The target is a CDI immunity protein domain-containing protein from Coriobacteriia.

Target sequence: MKKMQIVLDEEKVLREGMHDLDKMQALIDEILVDEGKLVKGENGFYYPNDYEDGFVAFMSSALILSDYDWFLDNVDTWLWYNSDDYPEDACVEDAKEFFLRNRRKTA

Starting nanobody, numbered sequentially rather than by an antibody scheme: QVQLQESGGGLVQAGGSLRLSCAASGNIFRLKVMGWYRQAPGKEREFVAAINRRGFTFYADSVKGRFTISRDNAKNTVYLQMNSLKPEDTAVYYCASDYFSYWGQGTQVTVSS

In silico complex, binder last:
């Protein structure tokens, strides 16, 4: 099953005090659930809905989130599981590594 | 709502190039992601390319290395440069925004052998 995991670095967010952790999570859910129509599960997982191809929703959500420095600076775990026809752990992509590799630094 | 207007489609010989354009108007807050998908007769729609405002891109494997997506944020316009075209690229190409919930009318691309 295709899925995406997003977990914020809560210790960093609370230590630095620059952002409200609950507001950040609400913005992530607005992007993935409210707009993207993905289904939120446990432990930061998001799943496709029953009637739409999850690829566009995951890809669009990832591209939107990657525009935000508050997200890129504070995400701890960001994985995209692409395993419809494979063992669940065979096609895991590290989205955090992918987007940080090409990121322009902010001041 | 968002209005999307595609242009630049046409007939081209295999190995040739075309550049598609998509101008967006209306609710610009719905333009965080812009992109393209295509549909050939009798086939399901196929993702082609997408780009965010910062310029990160994502491509379908079938077009990687041949197609380039770019955008002009000041004009709310996205472009698809299609090089090394093949007959299997023949389709109606649709511009889309964000979660691909807003579509243009499509532009026909026909690649003859």
């Amino acid at each position: 099953m295709k899925k995406m995991q997003i977990v914020l670095d809560e210790e960093k967010v609370l230590r630095e005090g620059m952002h409200d952790l609950d507001k950040m999570q609400a913005l992530i859910d607005e992007i993935l659930v409210d707009e993207g129509k993905l289904v939120k599960g446990e432990n930061g997982f998001y799943y496709p809905n029953d009637y739409e191809d999850g690829f566009v929703a995951f890809m669009s959500s990832a591209l939107i989130l990657s525009d935000y420095d508050w997200f890129l600076d504070n995400v701890d775990t960001w994985l995209w599981y692409n395993s419809d026809d494979y063992p669940e752990d065979a096609c895991v992509e590290d989205a955090k590594e992918f987007f940080l590799r090409n990121r322009r630094k902010t001041a | 709502q968002v209005q999307l207007q595609e242009s630049g489609g046409g007939l081209v010989q295999a190995g040739g190039s075309l550049r598609l354009s998509c101008a967006a108007s209306g609710n610009i807050f719905r333009l965080k992601v812009m992109g393209w998908y295509r549909q050939a007769p009798g086939k399901e729609r196929e993702f082609v390319a997408a780009i965010n405002r910062r310029g990160f891109t994502f491509y379908a494997d079938s077009v990687k290395g041949r197609f380039t997506i770019s955008r002009d944020n000041a004009k709310n316009t996205v472009y698809l440069q299609m090089n090394s075209l093949k007959p299997e690229d023949t389709a109606v190409y649709y511009c889309a925004s964000d979660y691909f919930s807003y579509w243009g009318q499509g532009t026909q691309v026909t690649v003859s052998s």

All structures and binding effects described here are computer predictions, not measurements.

Problem: In CDR1, the binder's Val33 rests against the target's Leu63 and Ile64. Is the Val33→Ile variant's predicted binding stronger or weaker?

Solution: Weaker. Isoleucine also reaches target Ser60, but a salt bridge and hydrogen bonds disappear elsewhere. The extra bulk may nudge neighbouring residues out of place.

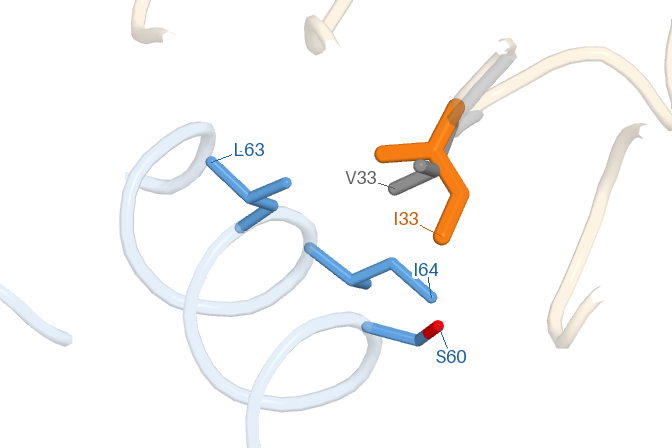
Val33→Ile beside target Ser60, Leu63 and Ile64, with the old side chain gray, the new one orange and target residues blue. Here and below, any dashes link polar atoms that lie close in one sampled model; the text counts only contacts that most of the models share.

Problem: In CDR2, Phe56 lies against target Phe99 and Asn102. If you try Phe56→Gln, what outcome would you anticipate?

Solution: A large predicted decline, with no reliable binding arrangement. A polar amide is probably a poor partner for the target's aromatic ring.

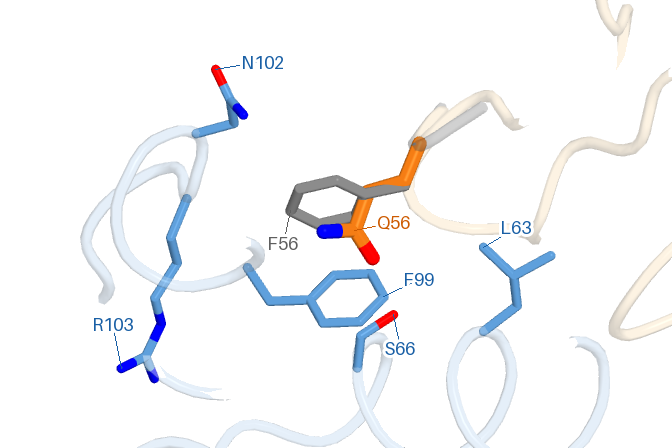
Phe56→Gln overlaid on the earlier pose, near target Phe99 and Asn102.

Problem: The binder's Arg54 hydrogen-bonds to target Ser66 and Asp67 and forms a salt bridge with Asp69, while Phe56 covers target Phe99. What consequence does Arg54→Asn/Phe56→Asn have?

Solution: Modelled binding becomes weaker. Both asparagines only graze the target, and the binder shifts. Losing polar anchoring and hydrophobic cover together may be responsible.

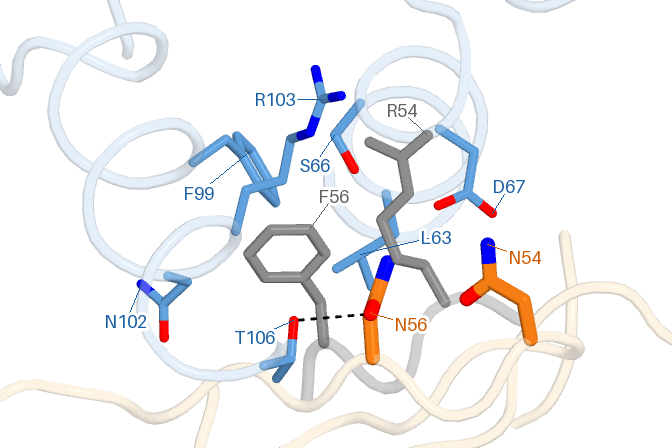
Arg54→Asn/Phe56→Asn near target Asp67, Phe99 and Thr106.

Problem: In CDR1, Ile28 makes no lasting contact and Lys32 touches target Ile64. In CDR3, Asp98 hydrogen-bonds through its backbone to target Ser60. What is the likely effect of Ile28→Thr/Lys32→Arg/Asp98→Glu?

Solution: A predicted gain, and this becomes the working design. Arg32 adds a salt bridge to target Glu35, both Arg32 and Glu98 lean on target Ile64, and Thr28 remains uninvolved. The longer reach of the charged side chains may help, though no substitution can be credited alone.

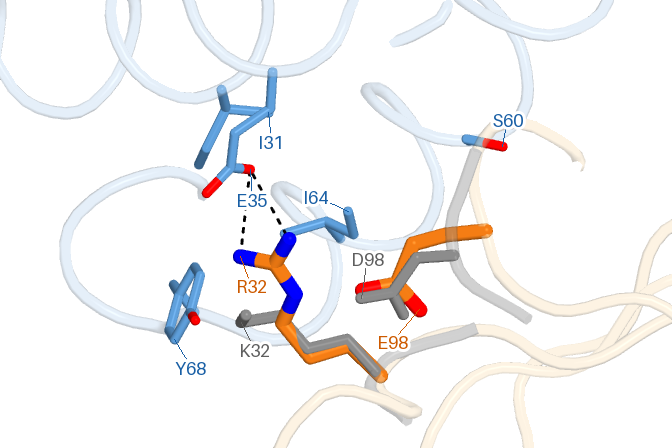
Lys32→Arg/Asp98→Glu near target Glu35, Ser60 and Ile64.

Problem: Arg32 pairs with target Glu35, and Asn52 in CDR2 hydrogen-bonds to target Leu63 and Ser66. Tyr99 in CDR3 nestles among target Glu35, Gly36, Ala57 and Ile64, hydrogen-bonding to Ile31, Ser60 and Ser61. Does predicted binding rise after Arg32→Tyr/Asn52→Tyr/Tyr99→Gly?

Solution: No, it falls sharply, and no convincing complex forms. Three well-connected side chains go at once, and glycine presumably leaves the tyrosine's niche empty.

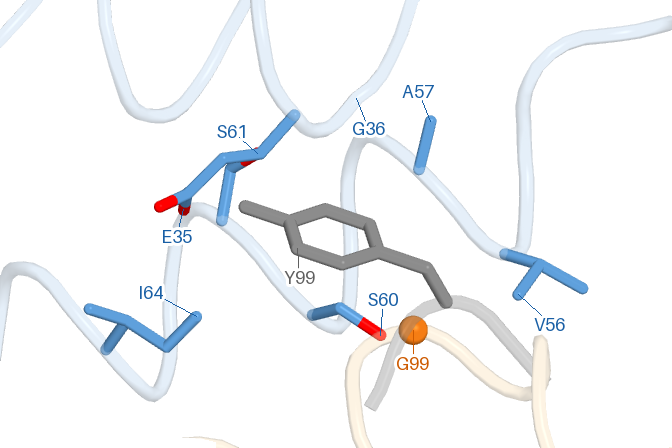
Tyr99→Gly overlaid on the earlier pose, near target Glu35, Ser60 and Ile64.

Problem: Arg54 engages target Asp67 and Asp69, and Tyr99 sits between the target's helices. Would Arg54→Leu/Tyr99→Asn make this binder worse or better?

Solution: Worse, by prediction. Leu54 touches target Asp67 without hydrogen bonding. Asn99 still bonds to target Ile31, Ser60 and Ser61 but loses the ring's packing, suggesting that those bonds alone may not suffice.

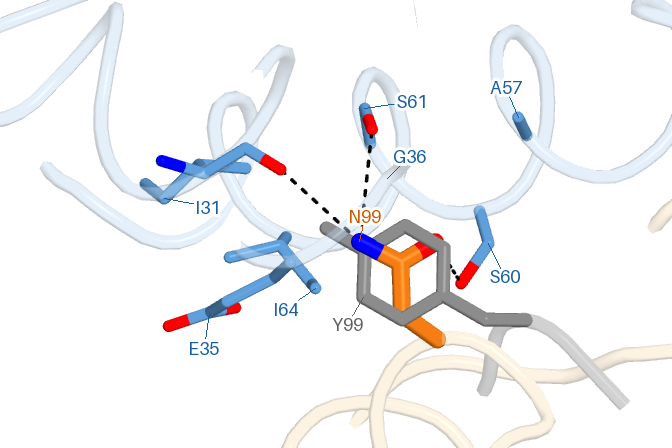
Tyr99→Asn near target Ile31, Ser60 and Ser61.

Problem: Arg32 contacts target Glu35 and Ile64, while Asn52 fits against target Leu63, Ser66 and Asp67. Is the Arg32→His/Asn52→His variant expected to bind more strongly or more weakly?

Solution: Much more weakly, with no dependable placement. Histidine is shorter than arginine and mostly uncharged, and its ring may not reproduce asparagine's hydrogen bonds.

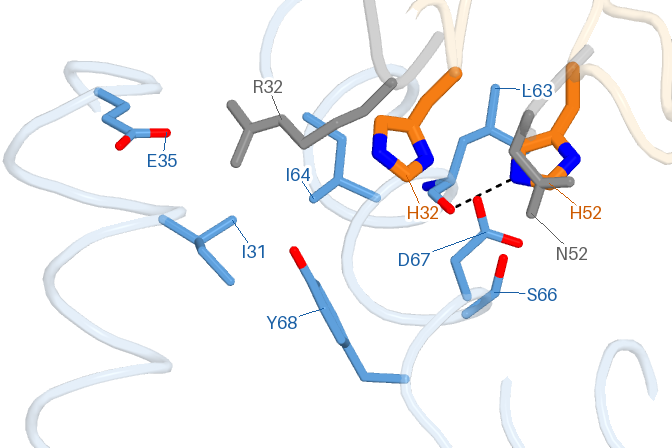
Arg32→His/Asn52→His near target Glu35, Leu63, Ser66 and Asp67.

Problem: The binder's Glu98 leans on target Ile64. What would you anticipate from Glu98→Leu?

Solution: A steep predicted decline, leaving the binder's position uncertain. Leucine would seem to suit an isoleucine neighbour, so the contact does not explain this. Glutamate's charge or unbranched shape may matter.

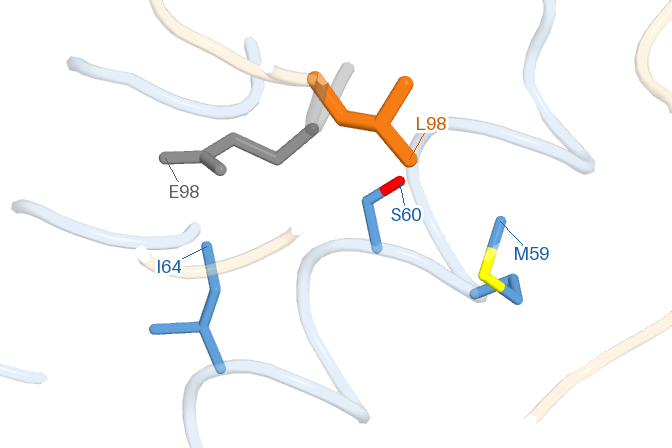
Glu98→Leu near target Met59, Ser60 and Ile64.

Problem: Arg54 faces target Asp67 and Asp69, and Glu98 meets target Ile64. What does Arg54→Glu/Glu98→His do to binding?

Solution: Predicted binding becomes far weaker, with no trustworthy arrangement. The two aspartates probably repel Glu54, although losing Glu98 could be enough by itself.

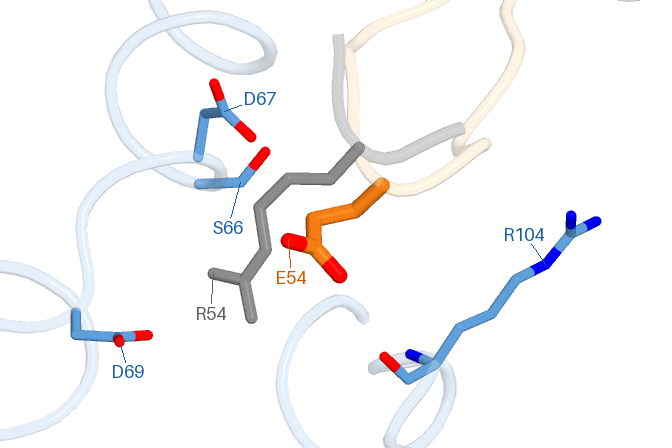
Arg54→Glu near target Asp67 and Asp69.

Problem: In the working design, Phe100 of CDR3 only brushes target Val56. What is the likely effect of Phe100→Gly?

Solution: A gain in modelled binding, and the substitution is kept. Gly100 is just as marginal a contact, so the interface offers no clear explanation. Glycine may let the loop settle more comfortably.

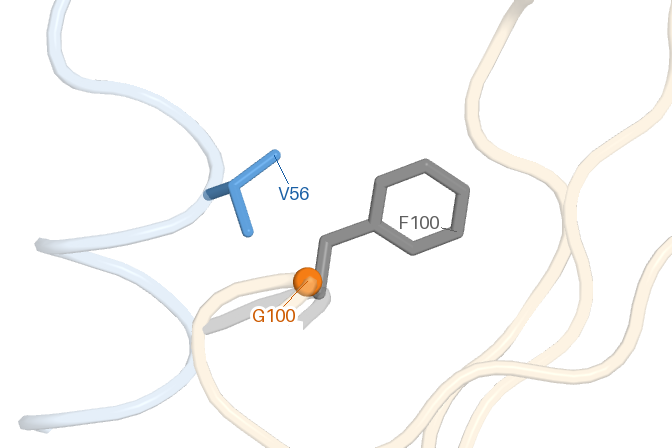
Phe100→Gly beside target Val56.

Problem: Arg54 binds target Asp67 and Asp69, Phe56 now lies on target Phe99 and Arg103, and Glu98 touches target Ile64. Does computed binding rise after Arg54→Ser/Phe56→Tyr/Glu98→Ala?

Solution: No, it falls. Ser54 hydrogen-bonds to target Asp67 and Tyr56 meets target Leu63, Phe99 and Asn102, but Ala98 hardly reaches the target. Given the Glu98→Leu result, the missing glutamate is a plausible cause.

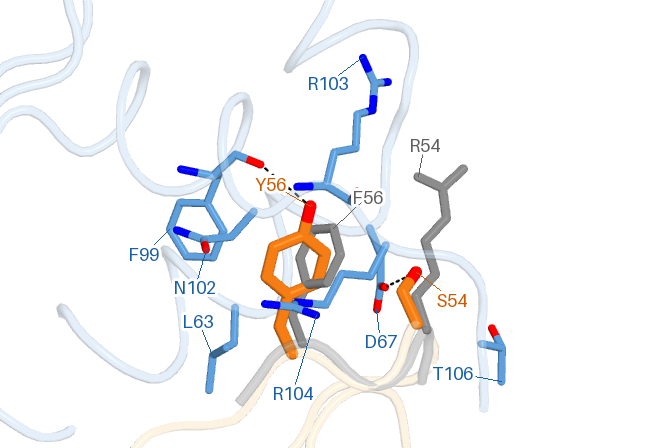
Arg54→Ser/Phe56→Tyr near target Leu63, Asp67, Phe99 and Asn102.

Problem: Val33 still sits on target Leu63 and Ile64. Would Val33→Leu make the binder worse or better?

Solution: Worse, in the prediction. Leucine trades target Ile64 for Ser60, and the binder's Ala50, Glu98 and Tyr99 each lose a contact. As with isoleucine, one extra carbon seems too much here.

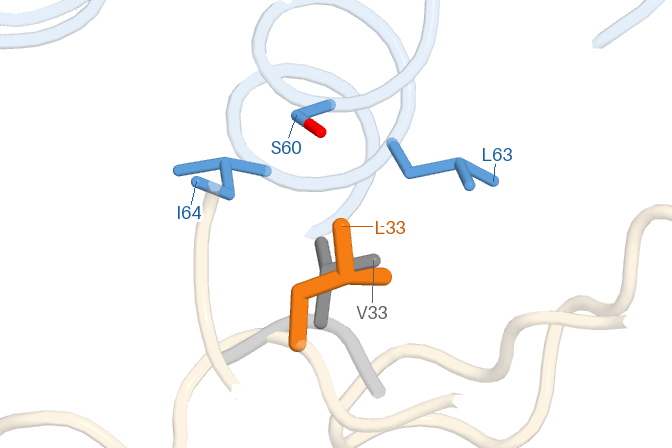
Val33→Leu near target Ser60, Leu63 and Ile64.

Problem: Arg32 pairs with target Glu35, Val33 covers target Leu63 and Ile64, and Ile51 of CDR2 skims target Leu63. Is predicted binding stronger or weaker with Arg32→Val/Val33→Ala/Ile51→Leu?

Solution: Much weaker, and the binder moves. Val32 keeps only target Ile64, Ala33 keeps only Leu63, and Leu51 has no stable partner. The lost salt bridge and thinner packing probably loosen CDR1's hold.

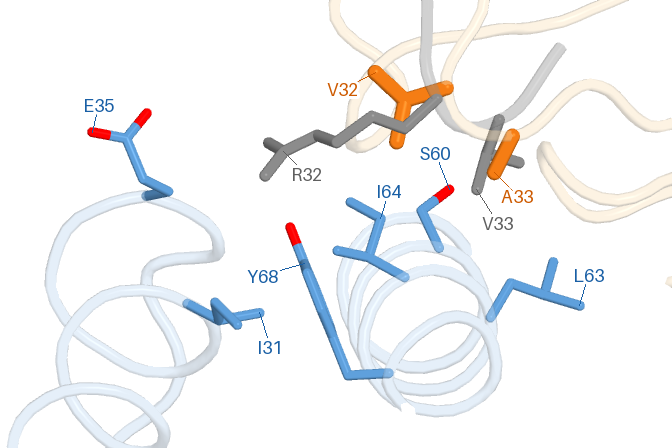
Arg32→Val/Val33→Ala near target Glu35, Leu63 and Ile64.

Problem: In CDR2, Phe58 rests on target Phe55, Met59 and Trp80. If you try Phe58→Leu, what would you expect?

Solution: Essentially no predicted change, so the working design keeps Phe58. Leucine settles against target Leu63 and Phe98 instead. This hydrophobic patch seems broad enough to accept either shape.

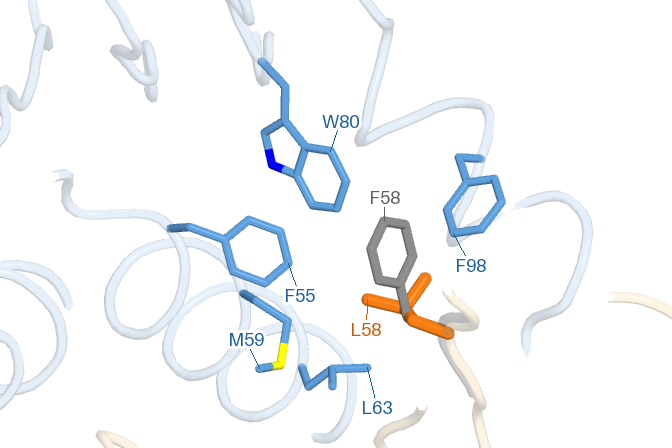
Phe58→Leu among target Phe55, Met59, Leu63, Trp80 and Phe98.

Problem: Phe56 contacts target Phe99 and Arg103, and Glu98 contacts target Ile64. What follows from Phe56→Asn/Glu98→Asn?

Solution: Modelled binding weakens. Asn56 retains only target Phe99, while Asn98 exchanges Ile64 for a backbone hydrogen bond to target Ser60. Reduced hydrophobic cover and the lost acid could both contribute.

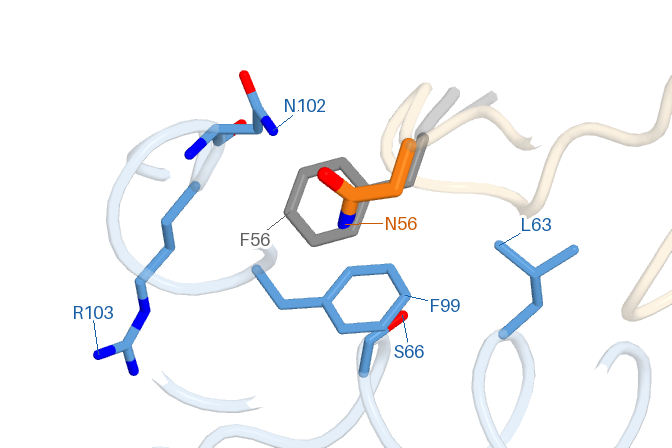
Phe56→Asn near target Phe99 and Arg103.

Problem: In CDR2, Ala50 touches target Met59, and Asn52 hydrogen-bonds to target Leu63 and Ser66. What is the likely effect of Ala50→Met/Asn52→Phe?

Solution: A heavy predicted loss, with no credible docking. Both larger side chains probably crowd the target's helix, and phenylalanine cannot replace the amide's hydrogen bonds.

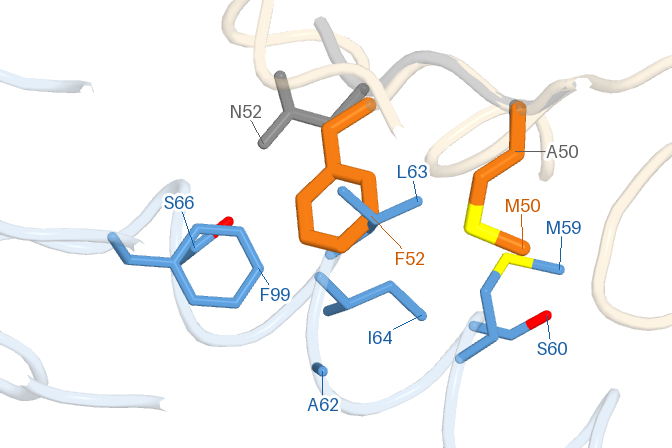
Ala50→Met/Asn52→Phe overlaid on the earlier pose, near target Met59, Leu63 and Ser66.

Problem: Arg54 binds target Asp67 and Asp69 but lies near the like-charged Arg103, and Phe56 rests on target Phe99 and Arg103. Does predicted binding rise after Arg54→Ser/Phe56→Ile?

Solution: Yes, it rises, and both substitutions join the working design. Ser54 hydrogen-bonds to target Asp67, and Ile56 lies against target Phe99 and Asn102. Serine gives up the salt bridge but may relieve repulsion, while isoleucine preserves hydrophobic cover. Their separate contributions are unknown.

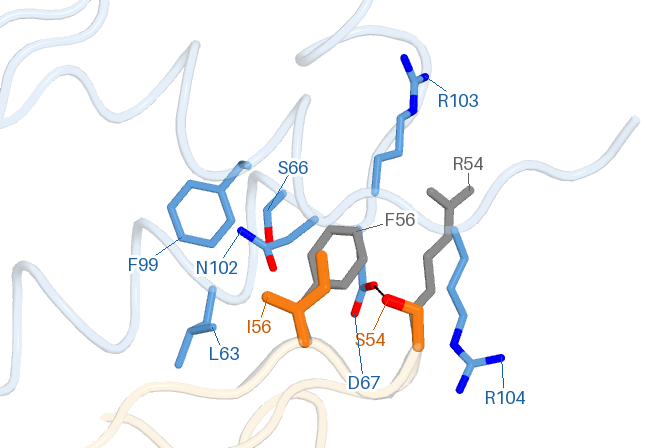
Arg54→Ser/Phe56→Ile near target Asp67, Phe99, Asn102 and Arg103.

This last variant is the best overall, with a confidently modelled interface and far better predicted binding than the start. It carries Ile28→Thr/Lys32→Arg/Arg54→Ser/Phe56→Ile/Asp98→Glu/Phe100→Gly.

Final sequence: QVQLQESGGGLVQAGGSLRLSCAASGNTFRLRVMGWYRQAPGKEREFVAAINRSGITFYADSVKGRFTISRDNAKNTVYLQMNSLKPEDTAVYYCASEYGSYWGQGTQVTVSS

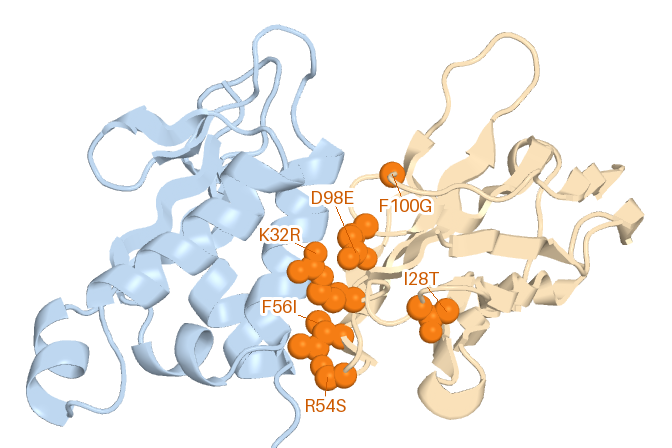
The final complex, with the target pale blue, the binder pale orange and the substituted side chains as orange spheres.

The predictions favor a binder that fits closely along the target's helix from Phe55 to Asp67. On the binder, that means valine at 33 over target Leu63 and Ile64, small Ala50 against target Met59, and hydrophobic cover from framework Phe47 and from phenylalanine or leucine at 58. Position 56 prefers a nonpolar side chain, such as isoleucine, against target Phe99.

Around this core, the predictions favor Arg32 paired with target Glu35, Tyr99 combining ring packing with hydrogen bonds, and compact Asn52 and Ser54 bonding near target Asp67. They also favor glutamate at 98 and glycine at 100, for reasons the contacts leave unclear.

They disfavor enlarging Val33, placing a polar amide at 56 and swapping Glu98 for leucine. Rings at 52, extra bulk at 50, an acid at 54 and the loss of Arg32 or Tyr99 also look worth avoiding, though these appear only alongside other substitutions.